A phenylalanine on a loop, just ahead of a lysine-rich helix, is the landmark of this site on bis(5'-nucleosyl)-tetraphosphatase [asymmetrical] from the TACK group of archaea. The binder is a 68-residue minibinder. Every structure here, and every gain, loss or lack of change, is a computed estimate rather than a measurement.

Target: MGRIIEKSAGAIVFYMDSVDKREYLLLHYPSGHWDFPKGNIEFGEDPLQTAYREVMEETGLSRDVLILIQGFEKTIKYYFMSHGNIVYKTVIFYLMRSLSKDVKLSWEHKGYRWLSFPEAYNLATFKTAKNLLRDAEQYIRKLIKDGLLKP

Starting binder: MKIEYEAFQQYRKDGTPMYELDIVEGDETTAYYLDTKDQVNEVLKLLGLPPTSNFEEGDFYLTEEALR

Predicted structure:
């Protein structure tokens, strides 16, 4: 039995035009699940470089419209069987504010939605993704309360 | 130590139940996808955590393609 290690990075992306209204970006993947933009870390990249690249490739949101929210970095680990191998998957997620909602979806994805927190929480397929949304929402609310994030 | 967990009843594509155990420690989450509630509690025992009879109902199907 073989073992494969896969490492990916991505971002929770949100848009905010008032302190009371945030929208999170979810992508509809070919398998039918809804999740954040993410992908495999390539040779020579650190995870943040991967996150920026994957957001741009999958959504068209370039680095000039993305603001990294400092202090948020979450890691999801899991395993599954694929073709007789155990795959250990690690995904690192950052939190990014987008100044644009103008998504140019890659041909590989079936769709996208910008959603309020309750709607995004309900739509996200994995419990880990739902929990990441909750963590992101809590973190953003704290930054707003502390005067560290403004519309 | 601040190790928390949540347990869920999920479903495979064919509608059979499966179970997800999420272990949260700081900024890391490890998800286990298991066949039985007893397996969930075996993992919890190995981790030194209390067993659970509380499994939240899931509403979606897990597939290998979605995990890749």

That phenylalanine is target F126, and binder F60, L62 and L67 gather around it. Binder residues 27 to 31 pair their backbone with a target strand at T75 and K77, while the binder's tail lies across target Y78 and F80. Each mutant is made from the best design so far, called the reference, and compared with it.

## D22N+G58M

Binder D22, on the second strand, only grazes target K127, T128 and N131, and the loop residue G58 just reaches K127. Together the edits are computed to be favorable, and the mutant becomes the reference. N22 stays peripheral, but M58 rests against target K130. Binder E6 also gains a salt bridge to K127 as binder E20 loses contact with it. The added packing may help, though neither edit is tested alone.

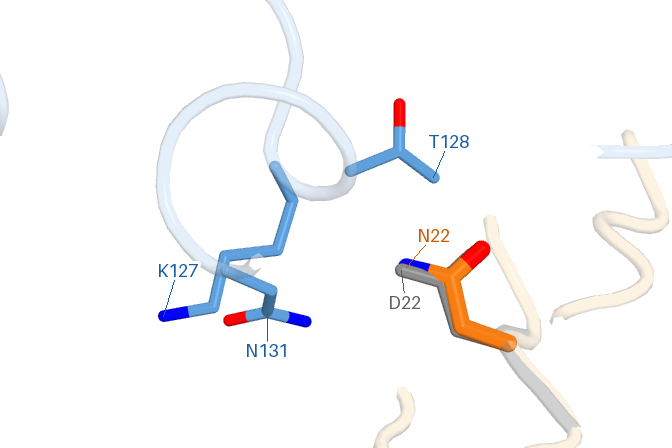
D22N beside target K127, T128 and N131, with the old side chain gray, the new one orange and target residues blue. Dashes in these pictures mark polar contacts in a single prediction; the description keeps to bonds found in a majority of the models.

## N22Y+F60L

Binder N22 brushes target K127 and T128, while F60 leans on target T125. This pair is computed to be strongly unfavorable. Y22 now presses against K127 and T128, and L60 still meets T125. Backbone pairing grows at target Y79 but fails between binder D27 and target T75, suggesting that one edit or both tilt the binder along the strand.

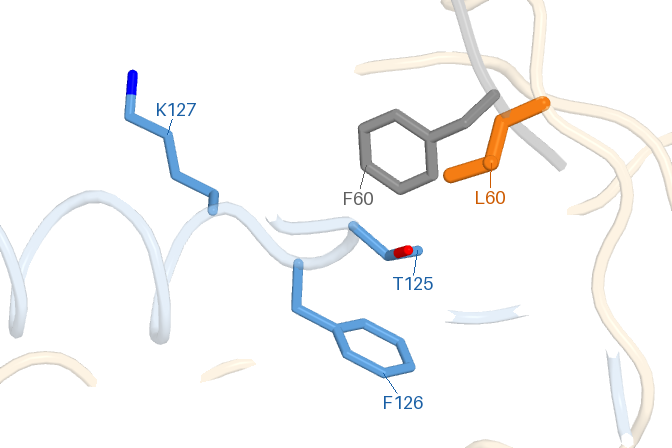
F60L with target T125, F126 and K127.

## D27E

Binder D27, in the loop before the third strand, lies against target K74, forms a salt bridge with it and shares a backbone hydrogen bond with T75. Lengthening it by one methylene is computed to be strongly unfavorable. The charge is unchanged, but the mutant cannot be placed reliably, so there are no contacts to explain the loss.

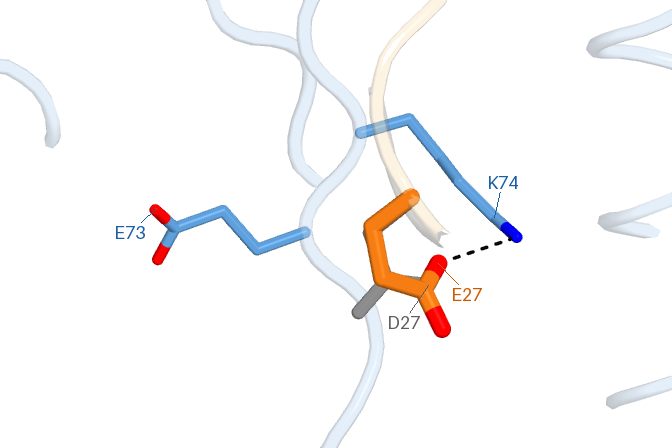
D27E near target E73 and K74.

## D27P

Proline now replaces the same aspartate, the partner of target K74 and T75. The computed effect is unfavorable. P27 keeps the backbone bond to T75 but gives up K74, and binder E6 loses its salt bridge to target K127. Lost charge pairing probably contributes, although the glutamate result shows that charge alone is not enough.

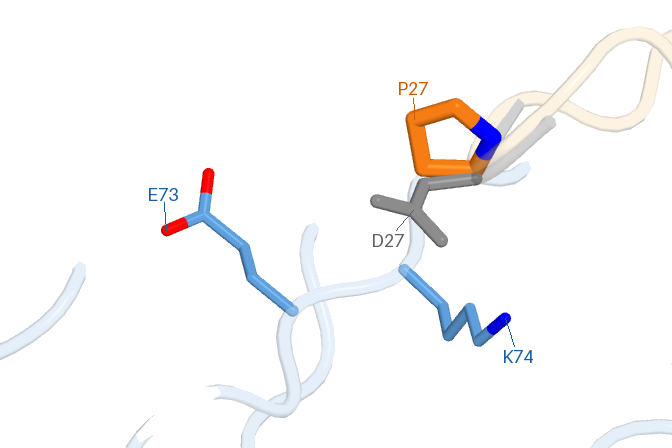
D27P alongside target E73 and K74.

## D27Y+F60I

This mutant changes both binder D27, at target K74 and T75, and binder F60, at target T125. It is computed to be strongly unfavorable. No trustworthy arrangement of the complex emerges, and the cost cannot be divided between the edits.

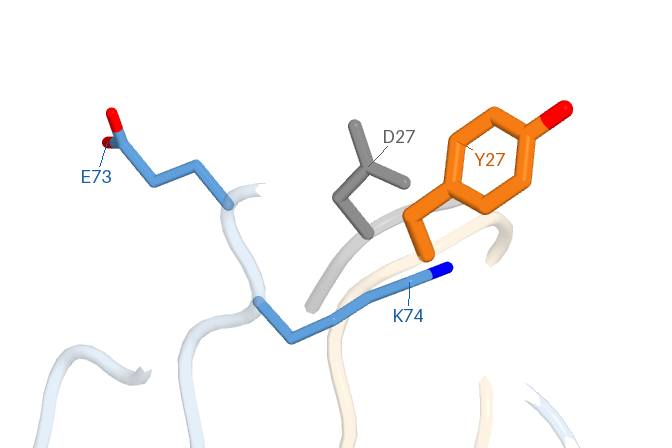
D27Y with target E73 and K74.

## R68Q

The binder's terminal R68 forms a salt bridge with target E6, lies on F80, and hydrogen-bonds to S82 and, through its backbone, to K89. Glutamine here is computed to be unfavorable. Of those contacts only the backbone bond survives, and the binder's own E6 loses its polar links to target K127 and N131. A shorter, neutral side chain seems unable to stand in for arginine.

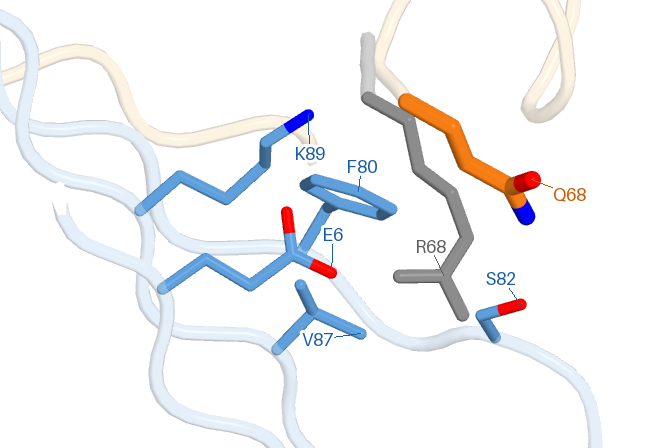
R68Q among target E6, F80, S82, V87 and K89.

## R68H

Histidine takes the place of the same arginine, next to target E6, F80, S82 and K89. This too is computed to be unfavorable. H68 hydrogen-bonds to target E6 and S82, touches F80 and V87, and retains the K89 bond. The salt bridge is missing, as with glutamine, which suggests that positive charge matters here.

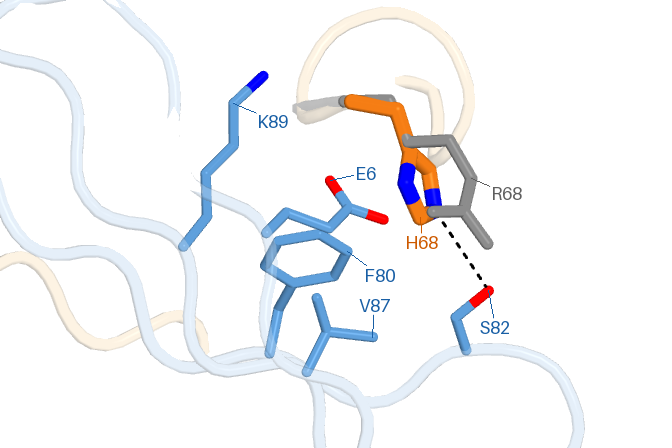
R68H surrounded by target E6, F80, S82, V87 and K89.

## A66L

A66, in the binder's tail, sits against target H33 and F126. The change to leucine is computed to be unfavorable. L66 keeps F126 but loses H33, perhaps because its branched end fits poorly beside the rings.

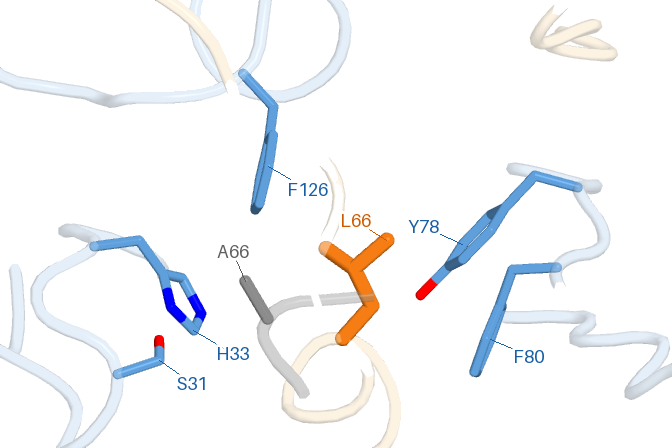
A66L with target S31, H33, Y78, F80 and F126.

## F8Q

On the binder's first strand, F8 rests on target K127. Glutamine is computed to be favorable, and the edit joins the reference. Q8 still contacts K127, and binder E56 gains a salt bridge to that lysine, although binder Y32 loses target Y79. A slimmer, polar neighbor may make it easier for the lysine to pair with nearby acids.

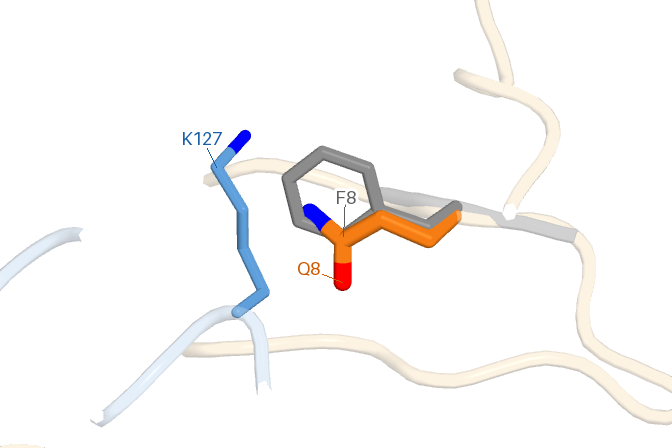
F8Q next to target K127.

## A66L with Q8 in place

Leucine is tried on the updated reference, where binder A66 still touches target H33 and F126. Again the computed result is unfavorable. This time L66 reaches target S31, H33 and F126, but binder L67 loses F126, and binder E64 and R68 lose their hydrogen bonds to target S82. Leucine's shape appears to be accommodated at the expense of the rest of the tail.

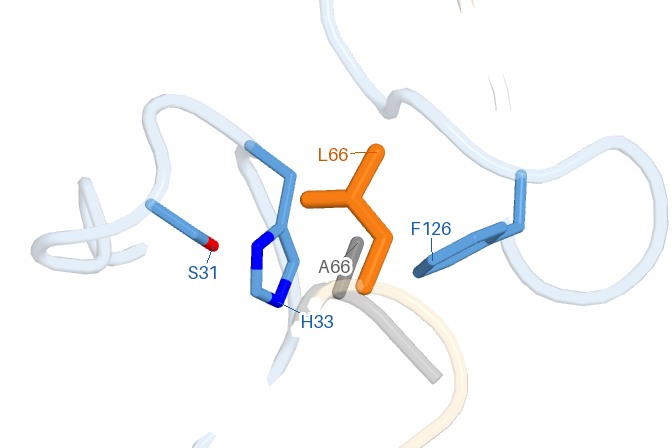
A66L beside target S31, H33 and F126.

## Q8W+L67W

Binder Q8 contacts target K127, while L67 nestles among target Y78, F80 and F126, with a backbone hydrogen bond to Y78. The double tryptophan mutant is computed to be strongly unfavorable. Both positions keep their partners, but the salt bridge from binder E56 to K127 disappears. It was also absent with F8, so an aromatic at position 8 may obstruct it, though crowding by W67 could contribute too.

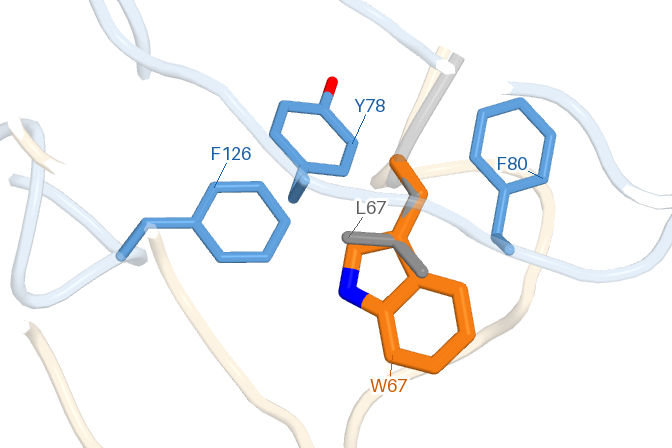
L67W against target Y78, F80 and F126.

## E28D

E28, on the binder's third strand, lies along target K77 and forms a salt bridge with it. Shortening it is computed to be strongly unfavorable. D28 only skims target T75, while binder D27 loses its backbone bond to T75 and comes near the like-charged target D135. Aspartate probably cannot reach the lysine, leaving this end of the strand free to slip.

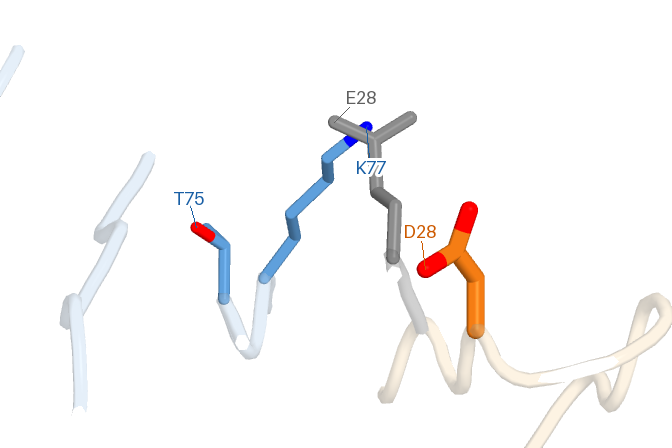
E28D with target T75 and K77.

## A66M

Binder A66, still against target H33 and F126, now becomes methionine. The edit is computed to be strongly favorable and is carried forward. M66 holds both rings, binder Y32 regains target Y79, and binder R68 adds a backbone hydrogen bond to target K38. Unbranched and flexible, methionine plausibly fills space that alanine leaves empty without the disturbance leucine causes.

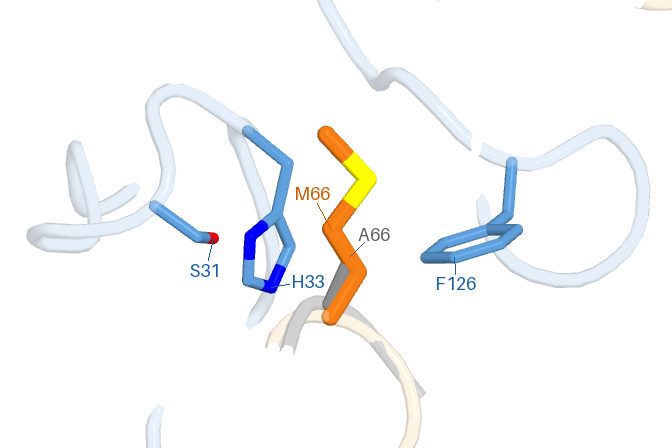
A66M near target S31, H33 and F126.

## M66Q+R68M

Binder M66 touches target H33 and F126, while R68 pairs with target E6, lies on F80 and bonds through its backbone to K38 and K89. Replacing both is computed to be strongly unfavorable. Q66 keeps the rings and adds target S31, whereas M68 meets F80 and V87 but loses the salt bridge and the K38 bond. Binder F60 also comes off F126. Either the polar amide at 66 or the lost charge at 68 could be responsible.

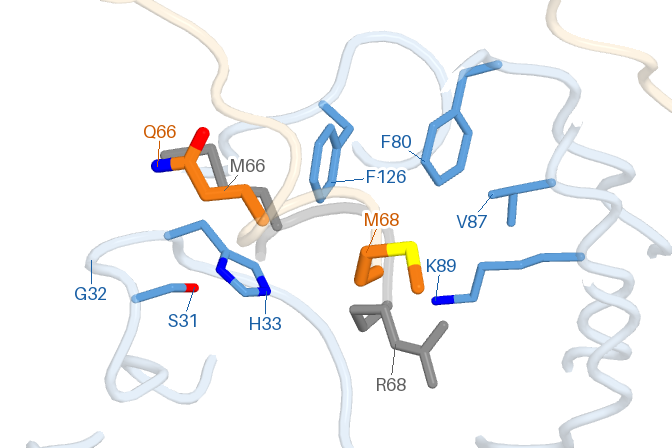
M66Q and R68M with target residues including H33, F80, V87, K89 and F126.

## E20M+E28D

Binder E20, on the second strand, is at the fringe of target F126 and T128, and E28 contacts target T75 and pairs with K77. The combination is computed to be strongly unfavorable. M20 settles on F126, but D28 has no lasting contact with the target, and binder D27 no longer rests on target K74. Since E28D was costly by itself, it is the likelier cause, and the worth of M20 stays unknown.

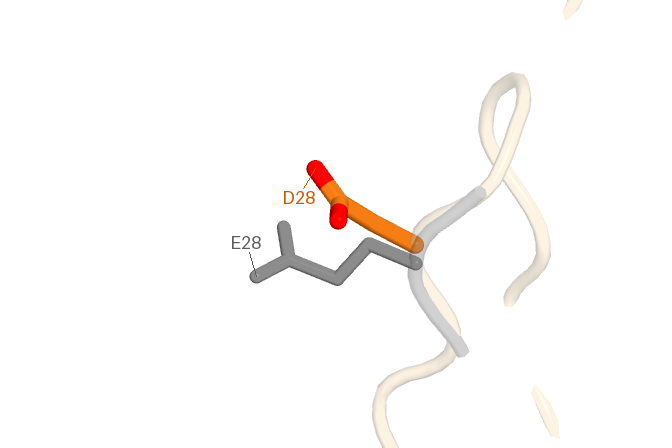
E28D, with the old binder laid onto the new pose and no target residue near enough to draw.

## Y33F+L62F

Y33, on the binder's third strand, touches target Y78, and the loop residue L62 touches target F126. The two phenylalanines are computed to be favorable, and both are kept. F33 now spans Y78 and F126, and F62 stays on F126, although binder E64 lets go of target F80 and S82. A fuller aromatic cluster probably outweighs that loss, but neither edit can be credited alone.

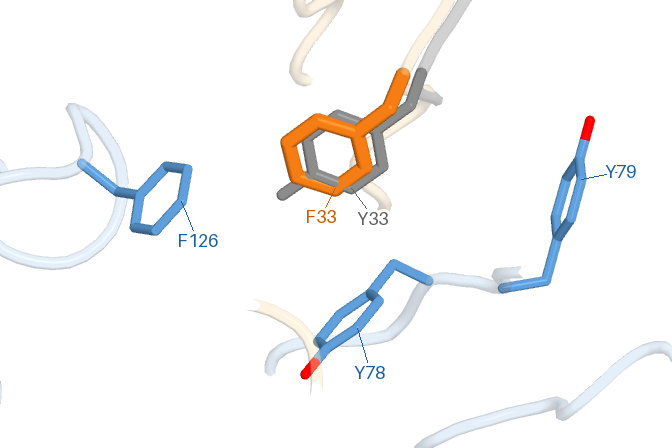
Y33F with target Y78, Y79 and F126.

## What this target wants

The best design overall carries F8Q+D22N+Y33F+G58M+L62F+A66M. It is computed to be far more favorable than the start, and its interface is predicted with confidence.

Final binder: MKIEYEAQQQYRKDGTPMYELNIVEGDETTAYFLDTKDQVNEVLKLLGLPPTSNFEEMDFYFTEEMLR

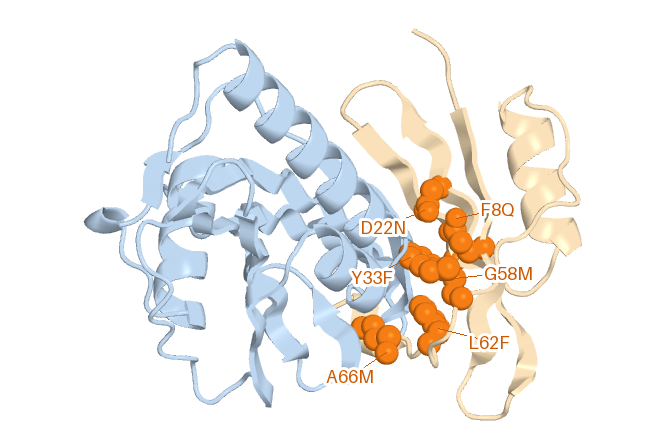
The final complex, with the target pale blue, the binder pale orange and side chains that differ from the start as orange spheres.

The predictions favor a binder that pairs its backbone with target T75 and K77 and supports that pairing with acids of particular lengths: aspartate at 27 for target K74 and glutamate at 28 for K77. Exchanging either acid for the other carries a large computed cost.

Around target F126 and its neighbors H33, Y78 and F80, they favor a hydrophobic cover of binder F33, F60, F62, M66 and L67. The clearest evidence is at 66, where methionine does much better than alanine and branched leucine does worse. Replacements at 60 and 67 appear only in unfavorable double mutants, so those preferences are less certain.

At the target helix, the favored design surrounds K127 with binder E6, Q8 and E56, and lays M58 against K127 and K130. Aromatics at 8 seem best avoided. At binder position 68, arginine is preferred to glutamine or histidine, although its salt bridge to target E6 is absent from the final model, where it keeps F80, S82 and K89.